# Fitting a minibinder to a mixed surface on a transposase domain

A surface that mixes charged and oily side chains asks for two kinds of chemistry at once. A binder has to cover the hydrophobic groups without cutting the neighboring charges off from water, unless it offers them a partner in return. Our target, a transposase IS66 zinc-finger binding domain-containing protein from an unclassified Pseudovibrio, presents such a surface to a 67-residue helical minibinder.

Target sequence: MENRPVTLADLKELDAPVRAHCNNCQNADYVSTEGMPEDTIVIYIARKLRCSRCGSKDVTSRPCYQHMVPQHPQETSQR

Starting binder: SEDEKEALYNFLNREALKIAREFKKAVKEGKSKSEVAKELLKEAEEYKQYEQFKDLIDALKKAEAND

Folding the sequences together gives this model.
Amino acid sequence: MENRPVTLADLKELDAPVRAHCNNCQNADYVSTEGMPEDTIVIYIARKLRCSRCGSKDVTSRPCYQHMVPQHPQETSQR
Amino acid sequence: SEDEKEALYNFLNREALKIAREFKKAVKEGKSKSEVAKELLKEAEEYKQYEQFKDLIDALKKAEAND
Repeated sequence: MENRPVTLADLKELDAPVRAHCNNCQNADYVSTEGMPEDTIVIYIARKLRCSRCGSKDVTSRPCYQHMVPQHPQETSQR
Repeated sequence: SEDEKEALYNFLNREALKIAREFKKAVKEGKSKSEVAKELLKEAEEYKQYEQFKDLIDALKKAEAND
């Protein structure tokens, strides 16, 4: 049960977007999931992508959890 | 290898998802965001070096500091 892959349905439950990260050049960007089935496995999204900056196939896709904080995070201050 | 990377990334995504679910559930139950975040950071700390946990840990730290 707990070893199921993470899917878009899981992210919808948390209102979490998908973010792709290139391990070769460290470029990162959000990935639109519109039109994707809810049973789409998040880590497989990146296998359909190439980094637009360097062309690497070494791209990962993961949930982004910035929406867990109910207020806007302020990146310039720790307080 | 790519197969090992995929297994690791899915595992890390599952662990992060589990922590995010616990945070959301506890806040819905009326628990202190700061106190819940402090506890969940303990669980997330062993994964803090992984890119998959970067956003989660940042969010938890902000919630903890928002006390």

Helix 1 of the binder runs past the target's R47, V6, D10 and L14, while helix 3 faces the target's H21, R62, Y65 and M68. Each step applies a few substitutions to the reference, meaning the best design so far. All structures and binding outcomes here are computational predictions, a model's informed guesses rather than measured results.

## Step 1: E6Q, N13I and E51N

If the binder takes on E6Q, N13I and E51N, its engagement with the target will likely be preserved. Q6 and N51 give up salt bridges to the target's R47 and R62. In exchange, N51 hydrogen-bonds to the target's H21, and the hydrophobic I13 reaches its V42. The trades may cancel, and the starting design remains the reference.

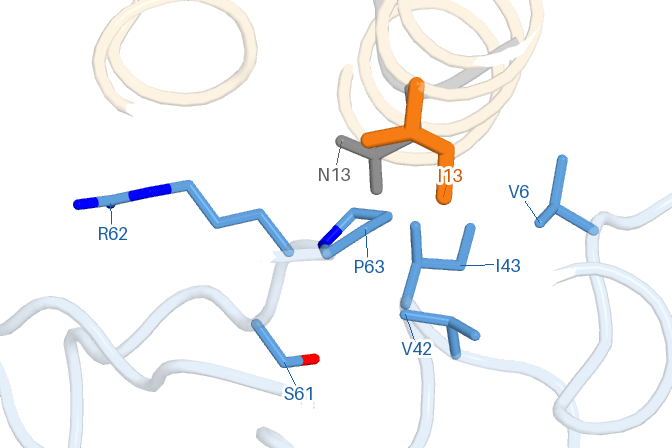
N13I beside target V6, V42, R62 and P63, with the old side chain gray, the new one orange and target residues blue. Throughout, dashed lines are the polar contacts of just the one model drawn; the description keeps to bonds found in a majority of the models.

## Step 2: E2M and K62R

The predicted outcome of E2M and K62R is a gain in binding. In helix 3, K62 only grazed the target's V69, whereas arginine hydrogen-bonds to the backbone of target Q66 and V69 and rests against Q71. Its broad guanidinium group suits a loop with exposed carbonyls. M2 loses a salt bridge to the target's R47, so the arginine is the likelier source of the gain. Both carry forward.

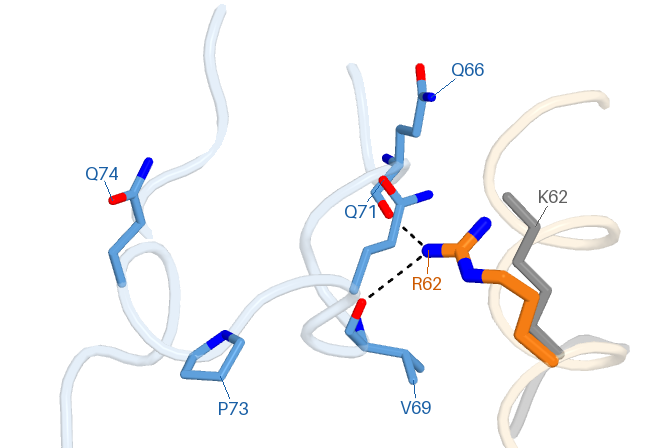
K62R with target Q66, V69 and Q71.

## Step 3: N10L and L60R

The model suggests that N10L and L60R leave affinity where it was. L10 trades a hydrogen bond to the backbone of target V6 for packing against I43, while the binder's R60 abandons the target's M68. Hydrophobic contact gained on helix 1 may offset that lost on helix 3. Neither is kept.

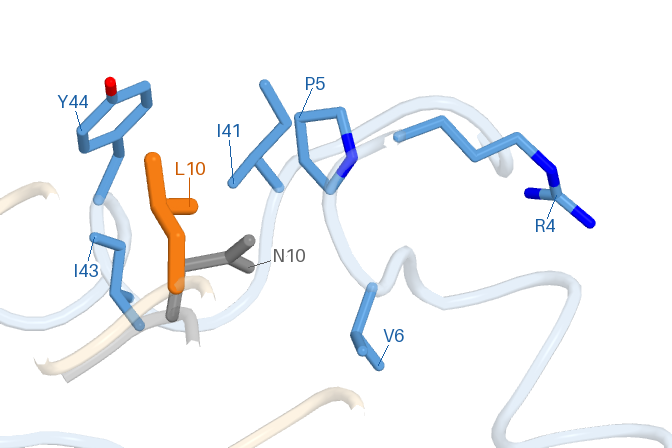
N10L with target P5, V6 and I43.

## Step 4: K5Y, R14I and A16V

With K5Y, R14I and A16V, predicted binding is diminished. V16 sits more fully against the target's Y65, but Y5 finds no lasting partner and I14 shifts from target V6 to N3 and R4. The binder's N10 also loses its hydrogen bond to V6, so a loosened hold on the target's N-terminal loop may be the cost.

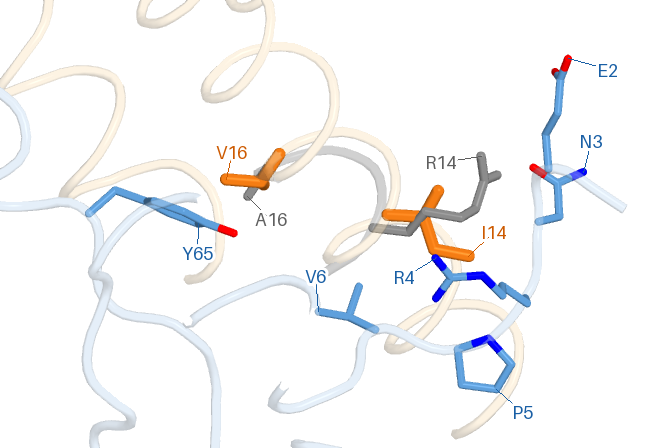
R14I and A16V with target N3, R4, V6 and Y65.

## Step 5: N13Q, L17Q, E51Y and R62N

If the binder takes on N13Q, L17Q, E51Y and R62N, its engagement will likely be impaired. Q13 gains a hydrogen bond to the backbone of target S61, but both new glutamines leave the hydrophobic V6. Y51 cannot form a salt bridge with the target's R62, and the short N62 drops the backbone bonds gained in step 2. Any of these could contribute.

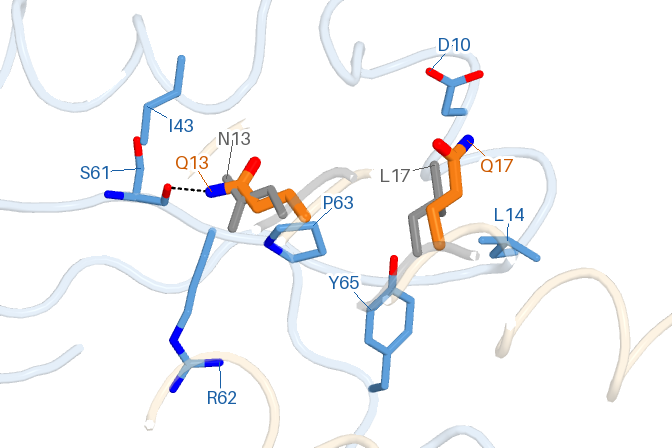
N13Q and L17Q with target D10, L14, S61, R62 and P63.

## Step 6: K5R, Y9L and L56M

The computed outcome of K5R, Y9L and L56M is stronger binding. Near the start of helix 1, R5 turns a glancing contact with the target's D58 into a salt bridge. L9 only brushes target I43 and T60, and M56 keeps target Y65 while leaving M68. The charge pair is the most visible benefit, though its share is uncertain. This design becomes the reference.

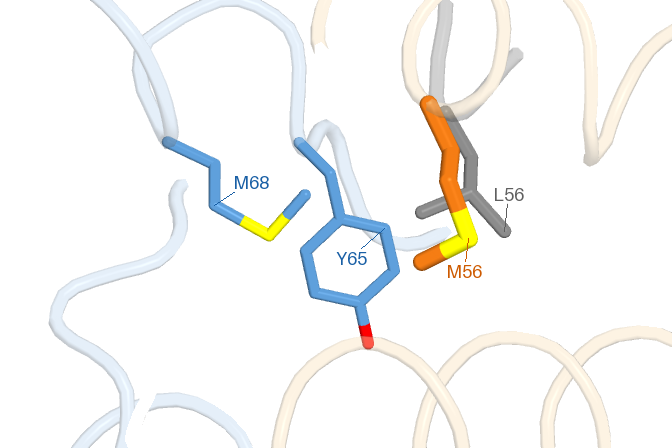
L56M with target Y65 and M68.

## Step 7: R5I, R21K, F23L and Q52N

The model suggests that R5I, R21K, F23L and Q52N lower affinity. I5 forfeits the bridge to target D58. K21 pairs with target E13 alone, where arginine also engaged D10, and L23 keeps target M68 but loses V69. N52 lies against the target's R62 as before. Even conservative swaps can shed partners.

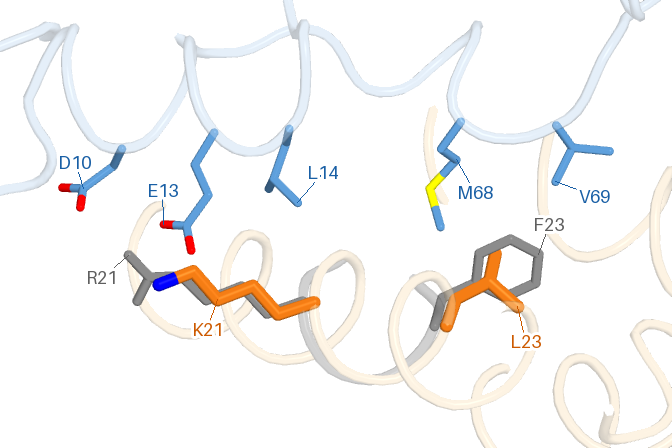
R21K and F23L with target D10, E13, L14, M68 and V69.

## Step 8: L9D, R14K, A20M and R21K

The variant with L9D, R14K, A20M and R21K shows diminished binding in the model. K21 again misses target D10, K14 moves its backbone hydrogen bond from target E2 to R4, and D9 puts a charge near the oily target I43. M20 reaches the target's M68, but the binder's F23 and L60 lose it, perhaps through crowding.

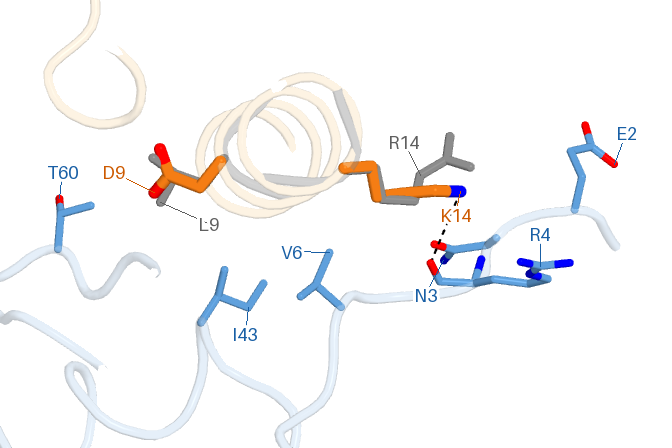
R14K and L9D with target E2, R4, V6, I43 and T60.

## Step 9: A16E, L40M, E51P and Q52P

If the binder takes on A16E, L40M, E51P and Q52P, its engagement will likely be severely impaired. P51 loses the target's H21 and R62, and consecutive prolines, which lack backbone NH groups, probably distort helix 3. Consistent with that, the binder's D55 lifts off target C64 and Q66. E16 sets a charge against target Y65, while M40 is away from the interface.

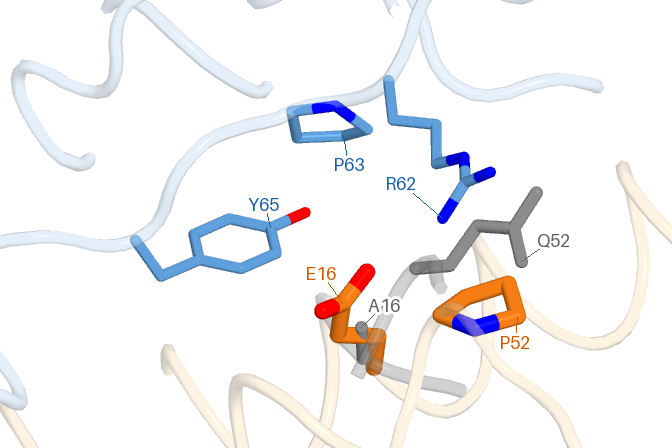
A16E and Q52P with target R62, P63 and Y65.

## Step 10: L9E, A16S and N66Q

The expected outcome of L9E, A16S and N66Q is a loss of binding. S16 adds a hydrogen bond to target Y65, the binder's Q66 skims target V69 and P70, and E9 touches I43 and T60 as lightly as leucine did. The contacts explain little, although a carboxylate near I43 may again be poorly placed.

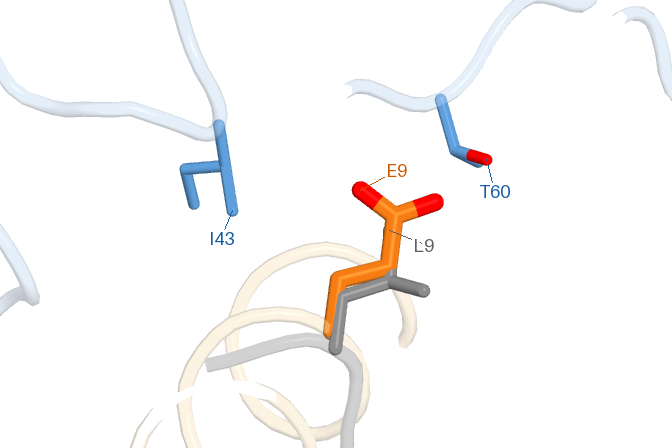
L9E with target I43 and T60.

## Step 11: K33Y and E51I

The model suggests that K33Y and E51I leave affinity unchanged. Y33, on helix 2, picks up the target's P70. I51 still packs against target H21 and R62, and its backbone hydrogen-bonds to R62. The glutamate's salt bridge is gone and appears dispensable. The reference stands.

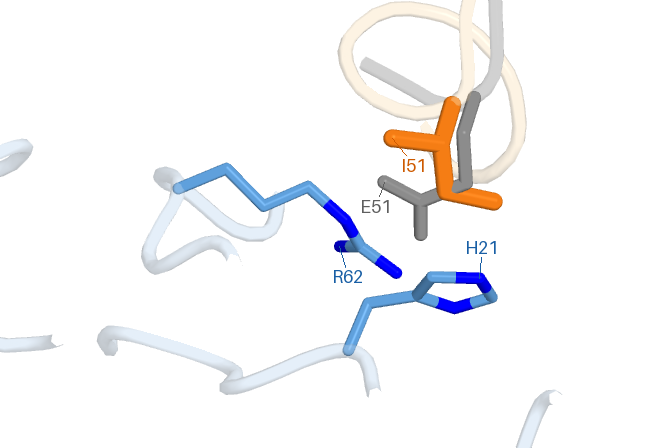
E51I with target H21 and R62.

## Step 12: A16G, R21L, F23G and E51M

With A16G, R21L, F23G and E51M, modelled binding is diminished. L21 cannot pair with target D10 and E13, G23 leaves target M68 and V69 entirely, and G16 scarcely meets Y65. M51 lets go of target H21. Besides removing packing, the glycines may also destabilize helix 1.

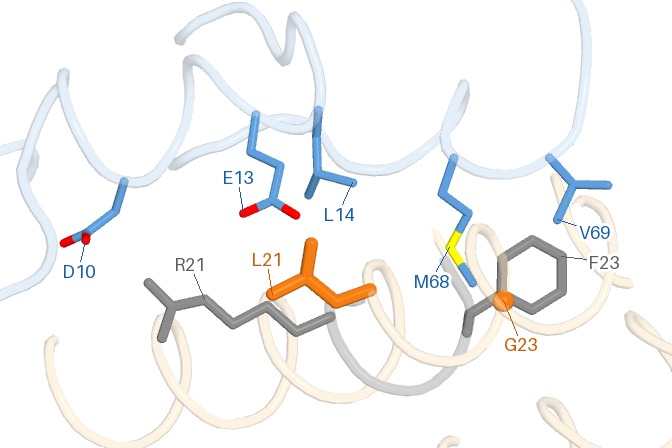
R21L and F23G with target D10, E13, L14, M68 and V69.

## Step 13: R5H, F23Q and R62N

If the binder takes on R5H, F23Q and R62N, its engagement will likely weaken. Histidine, shorter and mostly neutral, makes no bridge to target D58. The polar Q23 retains target M68 but not V69, and N62 again fails to bond to the loop backbone. Both arginines seem useful for their reach as well as their charge.

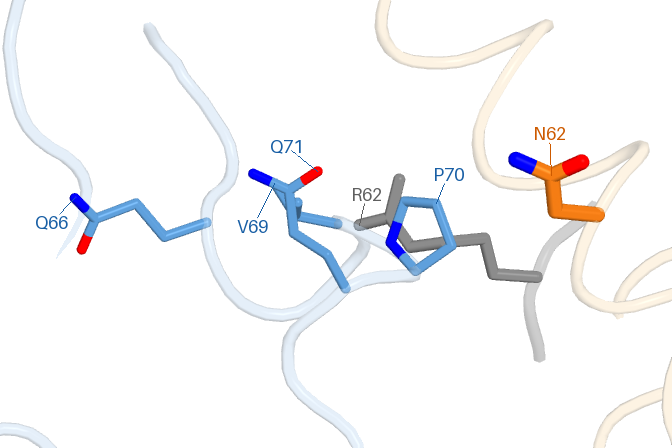
R62N with target Q66, V69, P70 and Q71.

## Step 14: F23K, D55S and R62K

The predicted outcome of F23K, D55S and R62K is a large loss of binding. The model cannot place this variant reliably, so only the old contacts can guide us. F23 covered target M68 and V69, D55 paired with the target's R62, and the binder's R62 held the loop backbone. Disturbing all these supports together may leave too little to fix the binder in place.

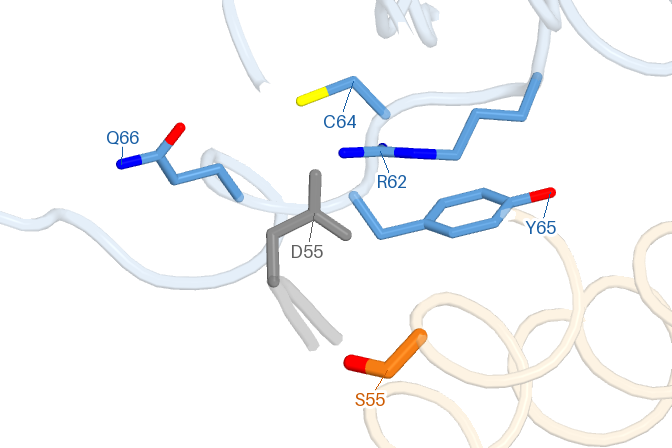
D55S, with the variant laid onto the earlier design's pose, beside target R62, C64, Y65 and Q66.

## Step 15: L9Q, A16L and L60K

The model suggests that L9Q, A16L and L60K leave affinity lower than before. Q9 packs against target I43 and L16 stays on Y65, but K60 leaves the target's M68. The binder's D55 and R62 each lose part of their hold on the same loop, hinting that the bulkier L16 or the charged K60 unsettles it.

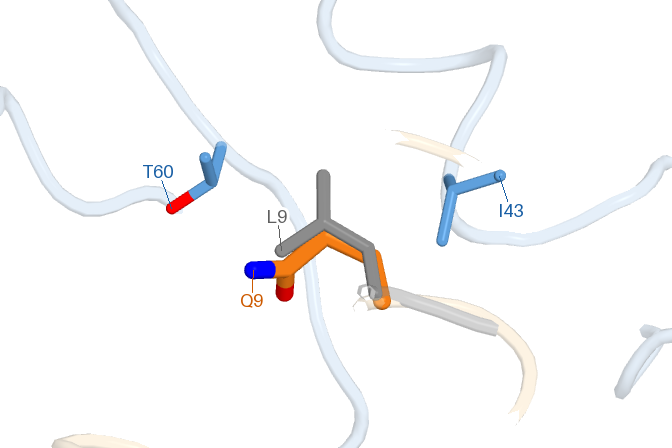
L9Q with target I43 and T60.

## Step 16: E6F, E51A and D55M

For the variant with E6F, E51A and D55M, predicted binding is sharply diminished. F6 packs against target I43 and Y44 but sacrifices the salt bridge to R47. A51 and M55 only graze the target's R62, which loses both acidic partners. Since E51 could be replaced in step 11, and D55 also changed in step 14, the aspartate looks the more important, though no variant tests it alone.

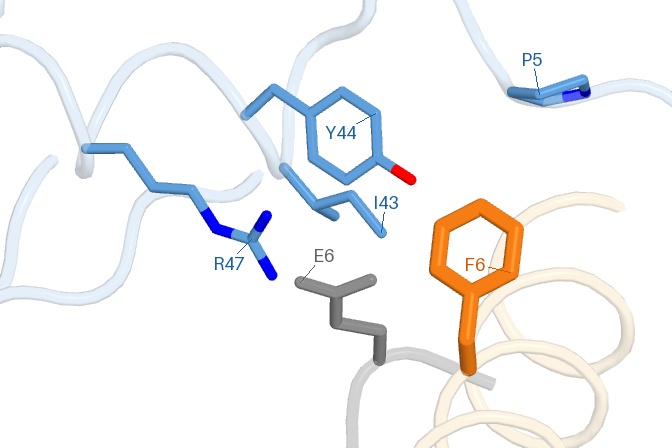
E6F with target I43, Y44 and R47.

## Step 17: K24R, E51I, E64I and N66Q

If the binder takes on K24R, E51I, E64I and N66Q, its engagement will likely be enhanced. The binder's Q66, longer than asparagine, hydrogen-bonds to the backbone of target P70, and R5 adds a hydrogen bond to target T60. R24 keeps lysine's contacts with target E13 and L14, I51 rests on H21, and I64 has no stable partner. E51I and N66Q each appeared earlier without a gain, so the credit belongs to the set, which becomes the reference.

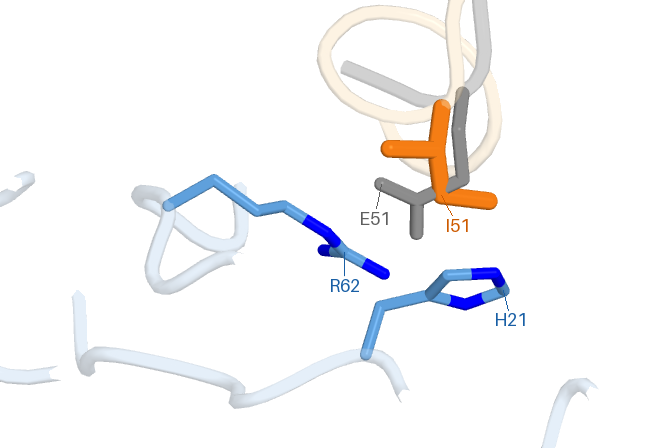
E51I with target H21 and R62.

## Step 18: K33Y and M56L

The computed outcome of K33Y and M56L is weaker binding. Y33 packs against target V69 and P70, and L56 touches Y65 and M68 just as methionine did. The binder's A16, however, loses Y65. As K33Y was tolerated in step 11, the branched leucine may fit this spot less well than flexible methionine.

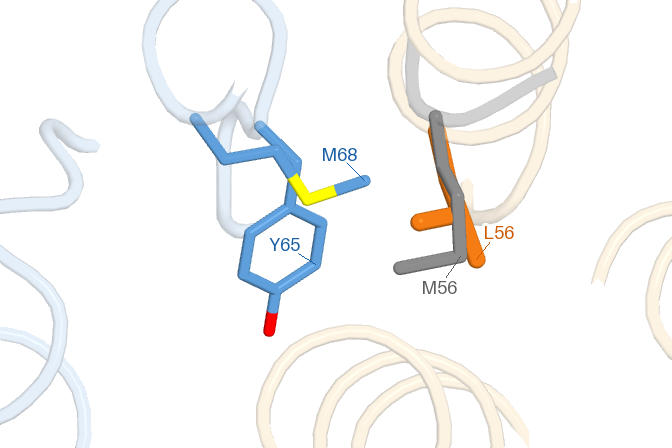
M56L with target Y65 and M68.

## Step 19: K33Y, E46K and M56L

The model suggests that K33Y, E46K and M56L also reduce affinity. Y33 and L56 make the same contacts as in step 18, and K46, on helix 2, stays clear of the target. The binder's R24 gains a salt bridge to target D15 while its R62 loses Q71. These contacts offer no clear explanation, and the reference stands.

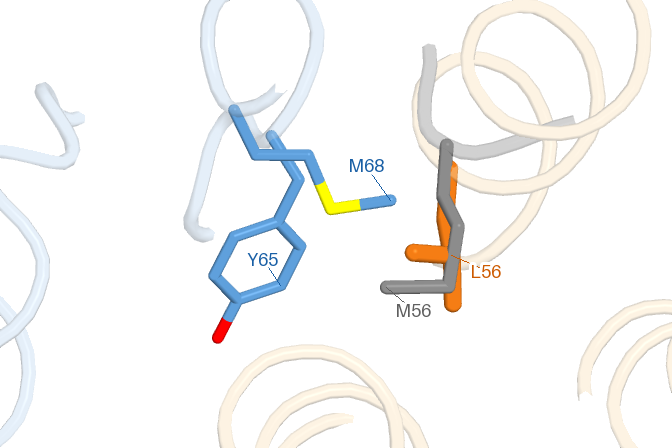
M56L beside target Y65 and M68.

## The final design

The best design comes from step 17 and is predicted to bind far better than the start, with a confidently modelled interface. It carries E2M, K5R, Y9L, K24R, E51I, L56M, K62R, E64I and N66Q.

Final binder: SMDEREALLNFLNREALKIAREFRKAVKEGKSKSEVAKELLKEAEEYKQYIQFKDMIDALKRAIAQD

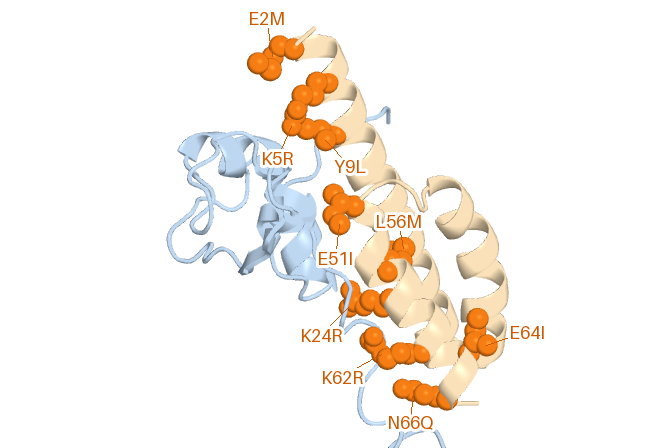
The final complex, with the target pale blue, the binder pale orange and side chains that differ from the start as orange spheres.

## What this target wants

The predictions favor matched charges around hydrophobic packing. On helix 1, they favor arginine at 5 for target D58, arginine at 21 for target D10 and E13, and an acid at 6 for target R47, though that acid was once lost without a net cost. On helix 3, D55 answers the target's R62, freeing position 51 to be hydrophobic against H21.

The target's loop from Y65 to Q71 takes both packing and hydrogen bonds. The modelled preference is for small alanines at 16 and 20 over Y65, with F23, M56 and L60 around M68, while the binder's R62 and Q66 bond to the loop's backbone. Back on helix 1, L17 covers target V6 and L14.

Since substitutions always came in groups, the cautions are inferences too. The predictions argue against prolines early in helix 3, glycines in helix 1, acids at 9, smaller or polar replacements for F23, shorter side chains in place of the arginines at 5, 14, 21 and 62, and above all the removal of D55.